Engineer: The target is a DUF167 family protein from Sulfurimonas sp.: MRARDLAHLFYEWEGDVLVVNILGTPAAKRDVIGKVKGNQLKVSVKAQPQNGKATDYMVVFLAKELGVSTSAIEVVYGRESIHKQLRIKAPKKLPDNIEFE

The starting nanobody, numbered sequentially along the chain, is: QVQLQESGGGLVQAGGSLRLSCAGSGRISSLRSVAWFRQAPGKEREFVSSIRISDGSTVYRDSVKGRFTIARDNAANAVYLQMNSLKPEDTAVYYCAARGAFNRKVYWGQGTQVTVSS

Structure prediction before any mutation:
């Protein structure tokens, strides 16, 4: 029996759309895509957590990291929560912990 | 910028075989992984198979396991998808995609048509 395939605990693909669960850390010292925690990818941003501003900032940051425009990113839920789900259409770059499958 | 080109598509009867090839403008050794996707008319593009270049490990969509084989062809500087026991449901445009070994870029091919007649 082959070793188990990687379990997609924090993301999945719906066609060319990447669906990812995010654990956000606002007011961080750095903008960074961090490690996986459970079923969520940790993402830190410098922006303060007020009125969805940290989420808007995170979308801009992730757009750059994933090689898409901000219009390609939809916040499915969690605009005002640290627990978020995003949909990213046709990313042109991927973090090391996300694979094609 | 790496440009990928698929070849080997065509028309085949059910139960037949085809071999798709994915070649790029650069060396396959500079890639992290290569994958095949497919898209049937009116459906979303779906993952078929992938190979990690560094260690040769492979992943297959359940519906193609045992029928399809992805492998690297060093002599041809390409990755191929051997498709055996083809079914009408395998009819689609097949795309290869690649991920760079030392950057986060994803490269897509233009697609090759595979048509399986009953």
């Amino acid at each position: 029996m082959r070793a188990r395939d990687l379990a997609h605990l924090f993301y999945e693909w719906e066609g060319d759309v990447l669906v990812v669960n995010i654990l956000g850390t606002p007011a961080a010292k750095r903008d960074v895509i961090g490690k996986v925690k459970g079923n969520q990818l940790k993402v830190s941003v410098k922006a303060q957590p007020q009125n969805g501003k940290a989420t808007d900032y995170m979308v801009v940051f992730l757009a750059k990291e994933l090689g898409v425009s901000t219009s390609a990113i939809e916040v499915v839920y969690g605009r005002e929560s640290i627990h978020k789900q995003l949909r990213i259409k046709a990313p042109k770059k991927l973090p090391d912990n996300i694979e094609f499958e | 910028q790496v440009q990928l080109q698929e070849s080997g598509g065509g028309l085949v009867q059910a139960g037949g075989s085809l071999r798709l090839s994915c070649a790029g403008s650069g060396r396959i050794s500079s890639l992290r992984s290569v994958a095949w996707f497919r898209q049937a008319p009116g459906k979303e593009r779906e993952f078929v198979s992938s190979i990690r270049i560094s260690d040769g490990s492979t992943v297959y969509r359940d519906s193609v396991k045992g029928r399809f084989t992805i492998a690297r062809d060093n002599a041809a500087n390409a990755v191929y998808l051997q498709m055996n026991s083809l079914k009408p449901e395998d009819t689609a445009v097949y795309y290869c995609a690649a991920r760079g070994a030392f950057n986060r870029k994803v490269y897509w091919g233009q697609g090759t048509q595979v048509t399986v007649s009953s």

Where does it sit?

Analyst: Mainly on the target's C-terminal loop, from Lys92 to Glu101. Binder Ala35, Phe37, Phe47, Ala97, Arg99 and Val106 surround target Phe100, while binder Arg32 forms salt bridges with target Asp96 and Glu99. All structures and outcomes here come from computation, not experiment.

Engineer: Do Lys105Arg and Val106Ile, together in CDR3, reduce affinity for the target?

Analyst: No, they raise predicted affinity greatly, and this mutant becomes the incumbent. Ile106 keeps the backbone hydrogen bond to target Lys92 and the packing against Leu94 and Phe100, while Arg105 only grazes target Lys92 and Lys93. Isoleucine's extra carbon may fill the hydrophobic space better, but neither edit is tested alone.

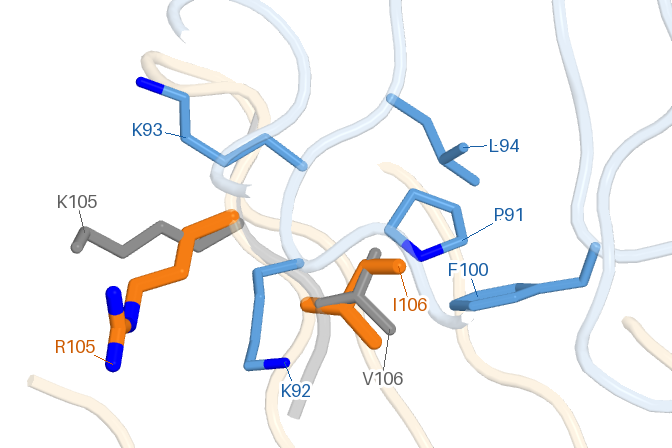
Lys105Arg and Val106Ile near target Lys92, Lys93, Leu94 and Phe100, with old side chains gray, new ones orange and target residues blue. The close-ups each come from a single predicted structure, whose polar contacts are dashed; the discussion ignores those that don't recur across predictions.

Engineer: Could Ala35Phe, in CDR1, cost the binder some grip?

Analyst: Yes, the predicted grip loosens sharply, and no reliable complex emerges. Binder Ala35 lies against target Phe100, so a second ring probably takes the space that residue needs.

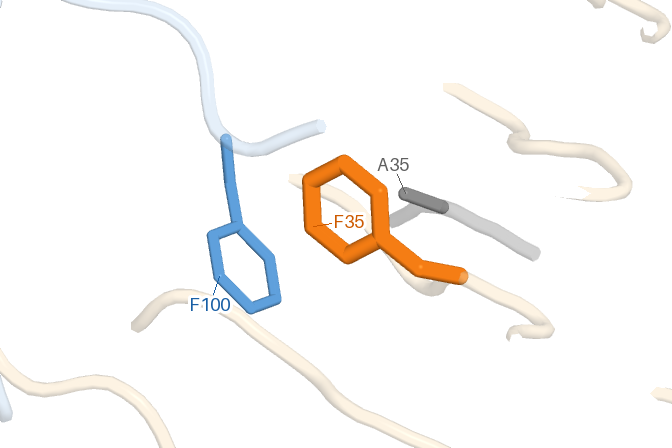
Ala35Phe beside target Phe100.

Engineer: Would you expect Arg99Phe, in CDR3, to help engagement?

Analyst: No, it should hinder it badly, leaving the placement uncertain. Binder Arg99 hydrogen-bonds to the target backbone, pairs with its Asp96 and rests against its Leu94 and Phe100. Phenylalanine cannot make those polar contacts, and its rigid ring may fit poorly.

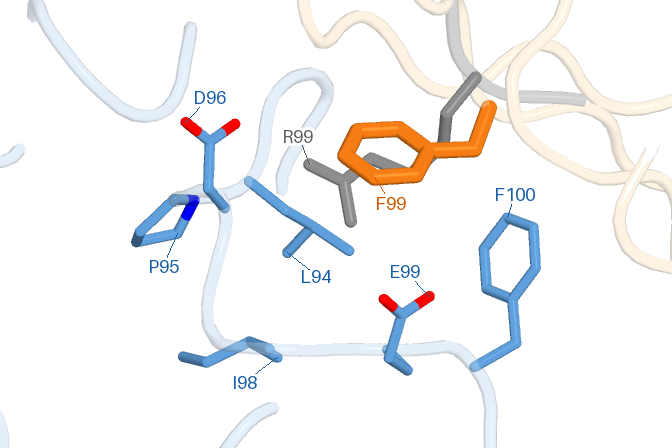
Arg99Phe among target Leu94, Asp96, Ile98 and Phe100.

Engineer: Is the Asn103Asp mutant, also in CDR3, a poorer binder than the incumbent?

Analyst: No, it is predicted to be better, and it takes over. Neither side chain touches the target consistently, but binder Arg104 gains a salt bridge with target Asp96, and binder Arg105 settles against target Lys93. The aspartate may act indirectly, by positioning the loop.

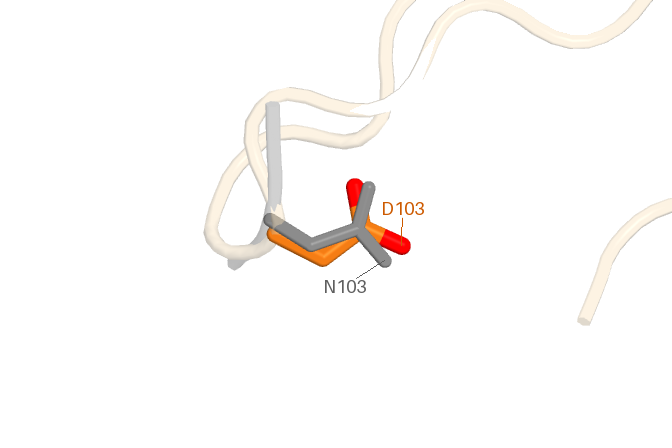
Asn103Asp, with no target residue close enough to draw.

Engineer: Do Thr58Tyr in CDR2 and Ala97Asp in CDR3 improve recognition?

Analyst: No, predicted recognition is far worse, with no dependable binding arrangement. In the incumbent, Thr58 touches target Met1 and makes backbone hydrogen bonds with target Arg2 and Arg4, while Ala97 meets target Phe100. Burying a charge beside that ring is plausibly costly, though the tyrosine could also be responsible.

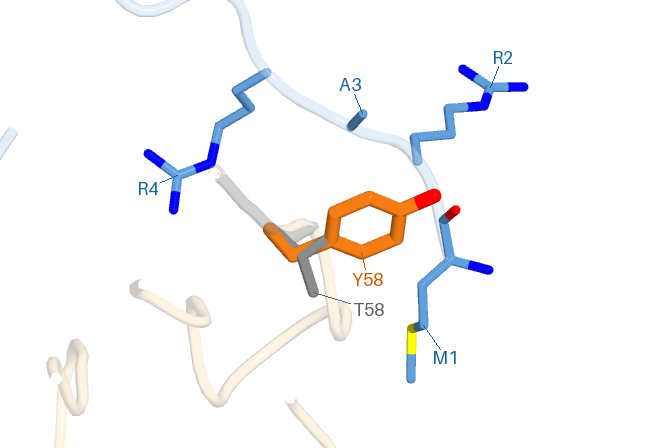
Thr58Tyr near target Met1, Arg2 and Arg4, with the mutant laid onto the earlier design's pose.

Engineer: Hypothetically, would Ser57Lys, in CDR2, make binding worse or better?

Analyst: Neither, by prediction, so the incumbent stays. Ser57 hydrogen-bonds to target Arg4, whereas lysine finds no lasting partner. Binder Ser50 and Arg52 also lose contact with Arg4, removing a close pairing of positive charges, and binder Arg32 gains a salt bridge with target Asp96. These changes may cancel.

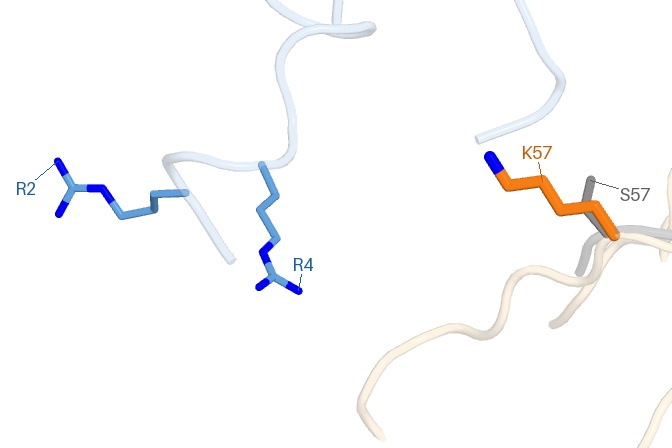
Ser57Lys near target Arg2 and Arg4.

Engineer: Does Arg104Tyr, in CDR3, reduce affinity?

Analyst: Yes, predicted affinity falls steeply. Tyrosine keeps the backbone hydrogen bond to target Leu94 and lies against Lys93, Leu94 and Asp96, but gives up arginine's salt bridge with Asp96. Binder Arg32 picks up a bridge to that aspartate without rescuing the mutant, which suggests the charge matters at binder position 104 itself.

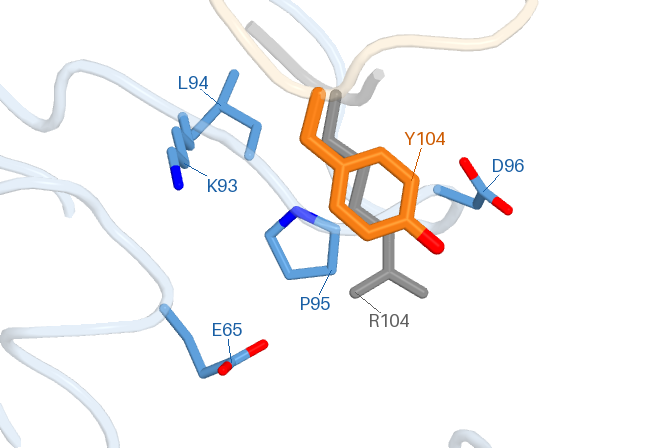
Arg104Tyr near target Glu65, Lys93, Leu94 and Asp96.

Engineer: Could Ser50Glu in CDR2, with Arg105Met, weaken the grip?

Analyst: Yes, the modelled grip is much looser, and the complex is not reliably placed. Binder Ser50 hydrogen-bonds to target Arg4 and Glu101, and binder Arg105 leans on target Lys93. A glutamate facing Glu101 could repel it, but the methionine's share is unknown.

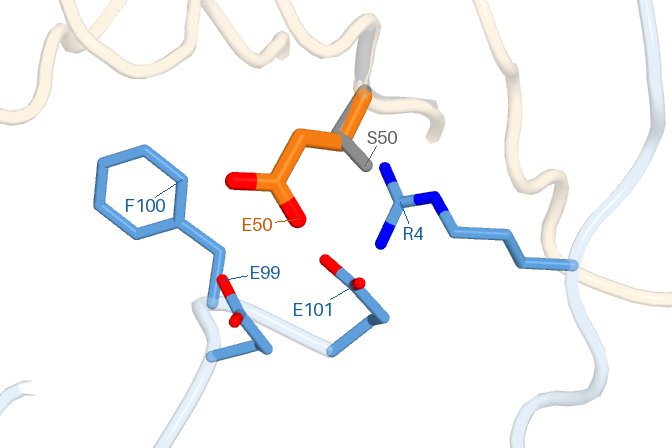
Ser50Glu near target Arg4, Glu99 and Glu101, with the mutant superposed on the earlier design's pose.

Engineer: Would you expect Arg99Leu to help the binder engage?

Analyst: Yes, it should help greatly, and this mutant is the new incumbent. Leucine keeps the packing against target Leu94 and Phe100 but drops arginine's hydrogen bonds to the backbone of target Leu94 and Ile98. Binder Arg32 now bonds to the backbone of target Pro95 and Ile98 and pairs with Asp96, while several CDR2 contacts with target Arg4 disappear. Leucine seems to suit the hydrophobic patch and leave the polar work to Arg32. That points to shape as phenylalanine's problem.

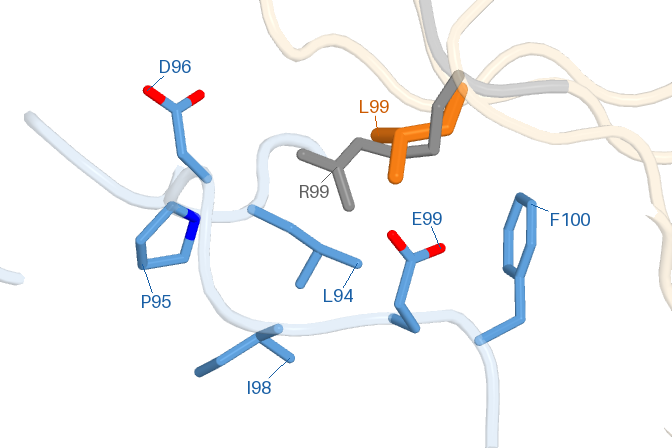
Arg99Leu among target Leu94, Pro95, Ile98 and Phe100.

Engineer: Is the mutant with Ala98Leu and Leu99Ala, both in CDR3, a poorer binder?

Analyst: Yes, far poorer in the prediction. Binder position 98 only brushes target Phe100 with either side chain, and Ala99 still touches Phe100 but no longer reaches target Leu94. Binder Arg32 moves onto Leu94, and both it and binder Ser33 lose their bonds to target Glu99. Shifting the leucine by one position apparently leaves the patch underfilled.

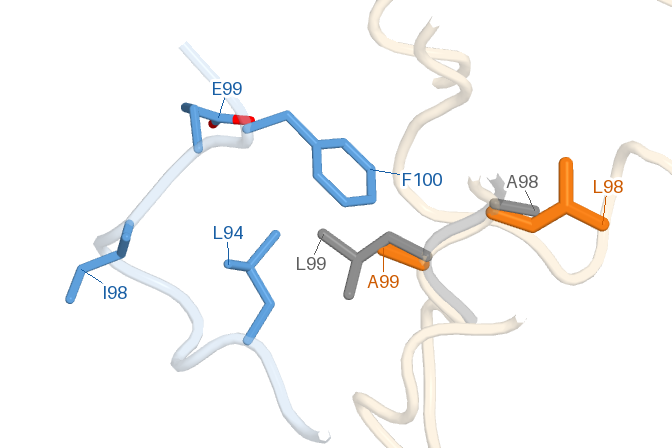
Ala98Leu and Leu99Ala near target Leu94, Glu99 and Phe100.

Engineer: Do Ala97Asn and Arg105Ile confer improved recognition?

Analyst: No, computed recognition worsens greatly, and no convincing complex forms. The original residues touch target Phe100 and Lys93, respectively. As with the earlier aspartate, a larger polar group at binder position 97 may disturb the Phe100 pocket, but both mutants carry a second edit.

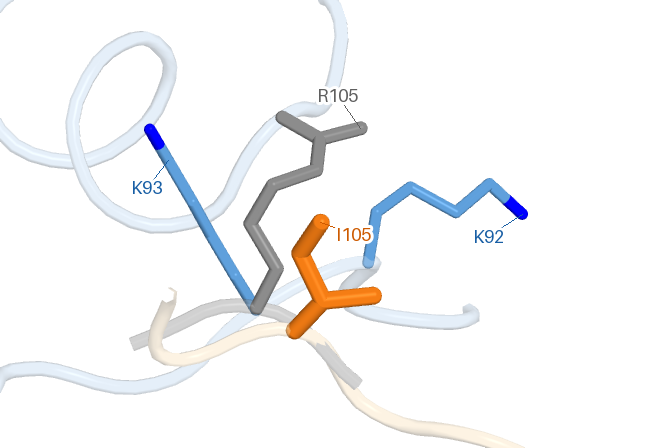
Arg105Ile beside target Lys92 and Lys93.

Engineer: Hypothetically, would Ser33Gln in CDR1, with Arg105Leu, make binding worse or better?

Analyst: Worse, by prediction. Gln33 trades serine's hydrogen bond to target Glu99 for one to the Phe100 backbone, and binder Phe47 loses its contact with Phe100. Leu105 still touches target Lys93. The longer glutamine may shift the target's tail, though the two edits cannot be separated.

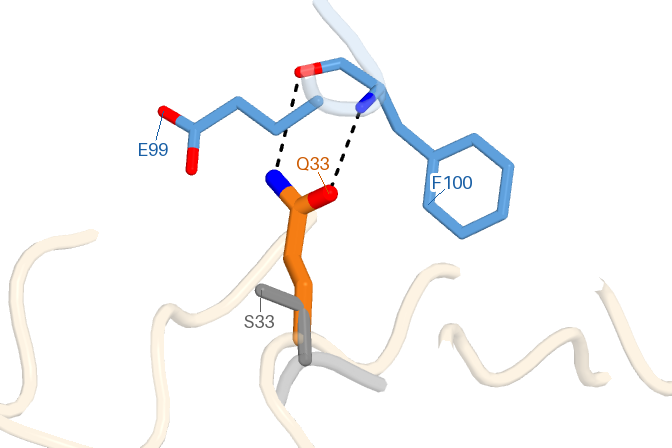
Ser33Gln beside target Glu99 and Phe100.

Engineer: Does Arg52Gln, in CDR2, lower affinity?

Analyst: Yes, it lowers predicted affinity. The salt bridge with target Glu99 becomes a hydrogen bond from a neutral side chain. Binder Arg104 gains packing against target Leu94, but that apparently does not repay the lost charge pairing.

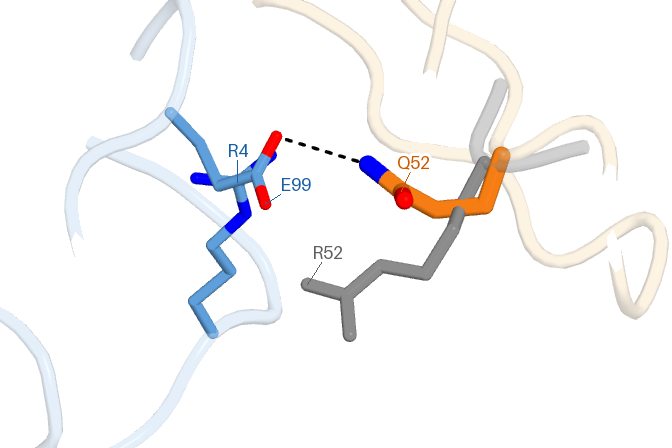
Arg52Gln near target Arg4 and Glu99.

Engineer: Could Ala35Val with Arg105Glu cost some grip?

Analyst: Yes, the expected grip loosens a great deal. Val35 still touches target Phe100 and Glu105 still touches target Lys93, without forming a salt bridge. However, binder Ser33 and Phe47 lose Phe100, and binder Arg32 loses its bridge to target Asp96. Even valine may crowd the pocket, although the charge reversal could contribute.

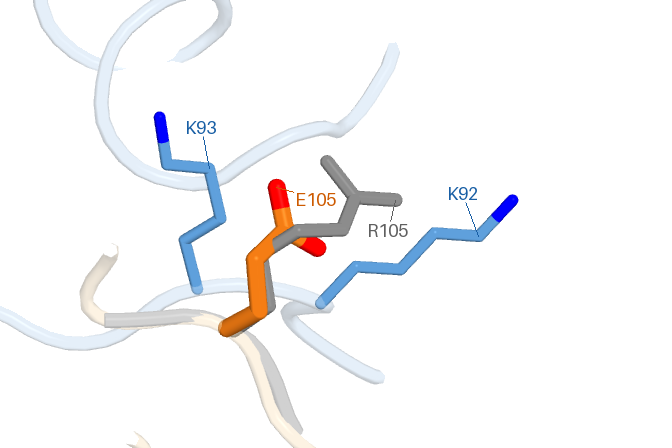
Arg105Glu beside target Lys92 and Lys93.

Engineer: Would you expect Leu99Trp to help engagement?

Analyst: No, it should hinder it severely, with no trustworthy placement. Leucine nestles against target Leu94 and Phe100. Tryptophan, like phenylalanine, is probably too broad and stiff for a space that accepts leucine or a flexible arginine.

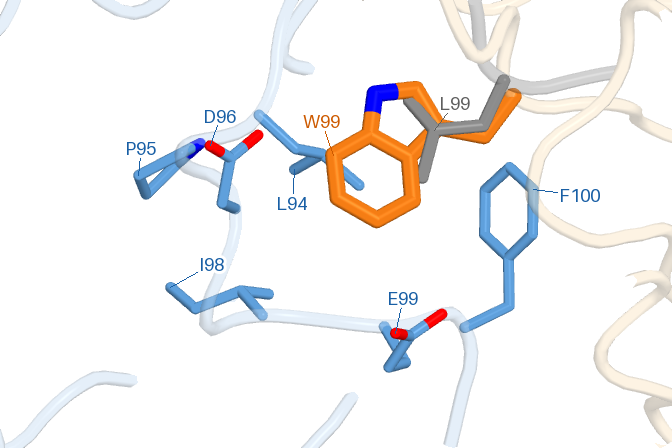
Leu99Trp among target Leu94, Ile98 and Phe100.

Engineer: Is the Ile106Gly mutant a poorer binder than the incumbent?

Analyst: Yes, it is predicted to be far poorer, and its position on the target is unresolved. Glycine removes the side chain that rests against target Lys92, Leu94 and Phe100. Its flexibility may also unsettle the backbone hydrogen bond to Lys92.

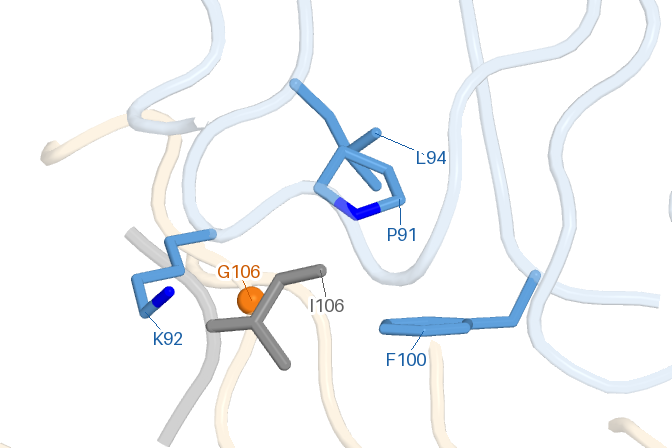
Ile106Gly near target Lys92, Leu94 and Phe100.

Engineer: Which design comes out best overall?

Analyst: The one carrying Arg99Leu, Asn103Asp, Lys105Arg and Val106Ile, all in CDR3. It is predicted to bind far better than the start, with a confidently modelled interface.

Its sequence is: QVQLQESGGGLVQAGGSLRLSCAGSGRISSLRSVAWFRQAPGKEREFVSSIRISDGSTVYRDSVKGRFTIARDNAANAVYLQMNSLKPEDTAVYYCAALGAFDRRIYWGQGTQVTVSS

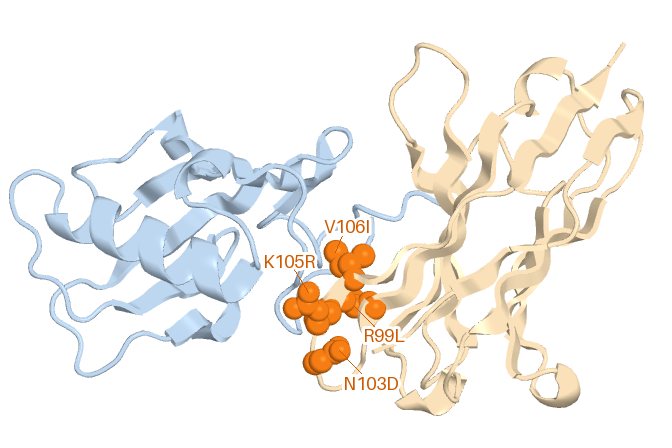
The final complex, with the target pale blue, the binder pale orange and side chains that differ from the start as orange spheres.

Engineer: What does this target want from a binder?

Analyst: The predictions favor a snug hydrophobic seat for target Phe100 and Leu94. On the binder, that means small alanines at 35 and 97, the framework rings Phe37 and Phe47, and medium aliphatic side chains at 99 and 106.

Around that seat, they favor binder arginines at 32, 52 and 104 for target Asp96 and Glu99, and serines at 33 and 50 to hydrogen-bond with target Glu99 and Glu101. The backbone at binder positions 104 and 106 pairs with target Leu94 and Lys92. Aspartate at binder position 103 appears to help indirectly, while Arg105 is retained without ever being tested alone.

Avoid aromatic rings at binder positions 35 and 99, glycine at 106, and losing the positive charge at 52 or 104. With less certainty, since the evidence comes from paired edits, the predictions also disfavor polar groups at 97, an acid at 50 and a longer side chain at 33.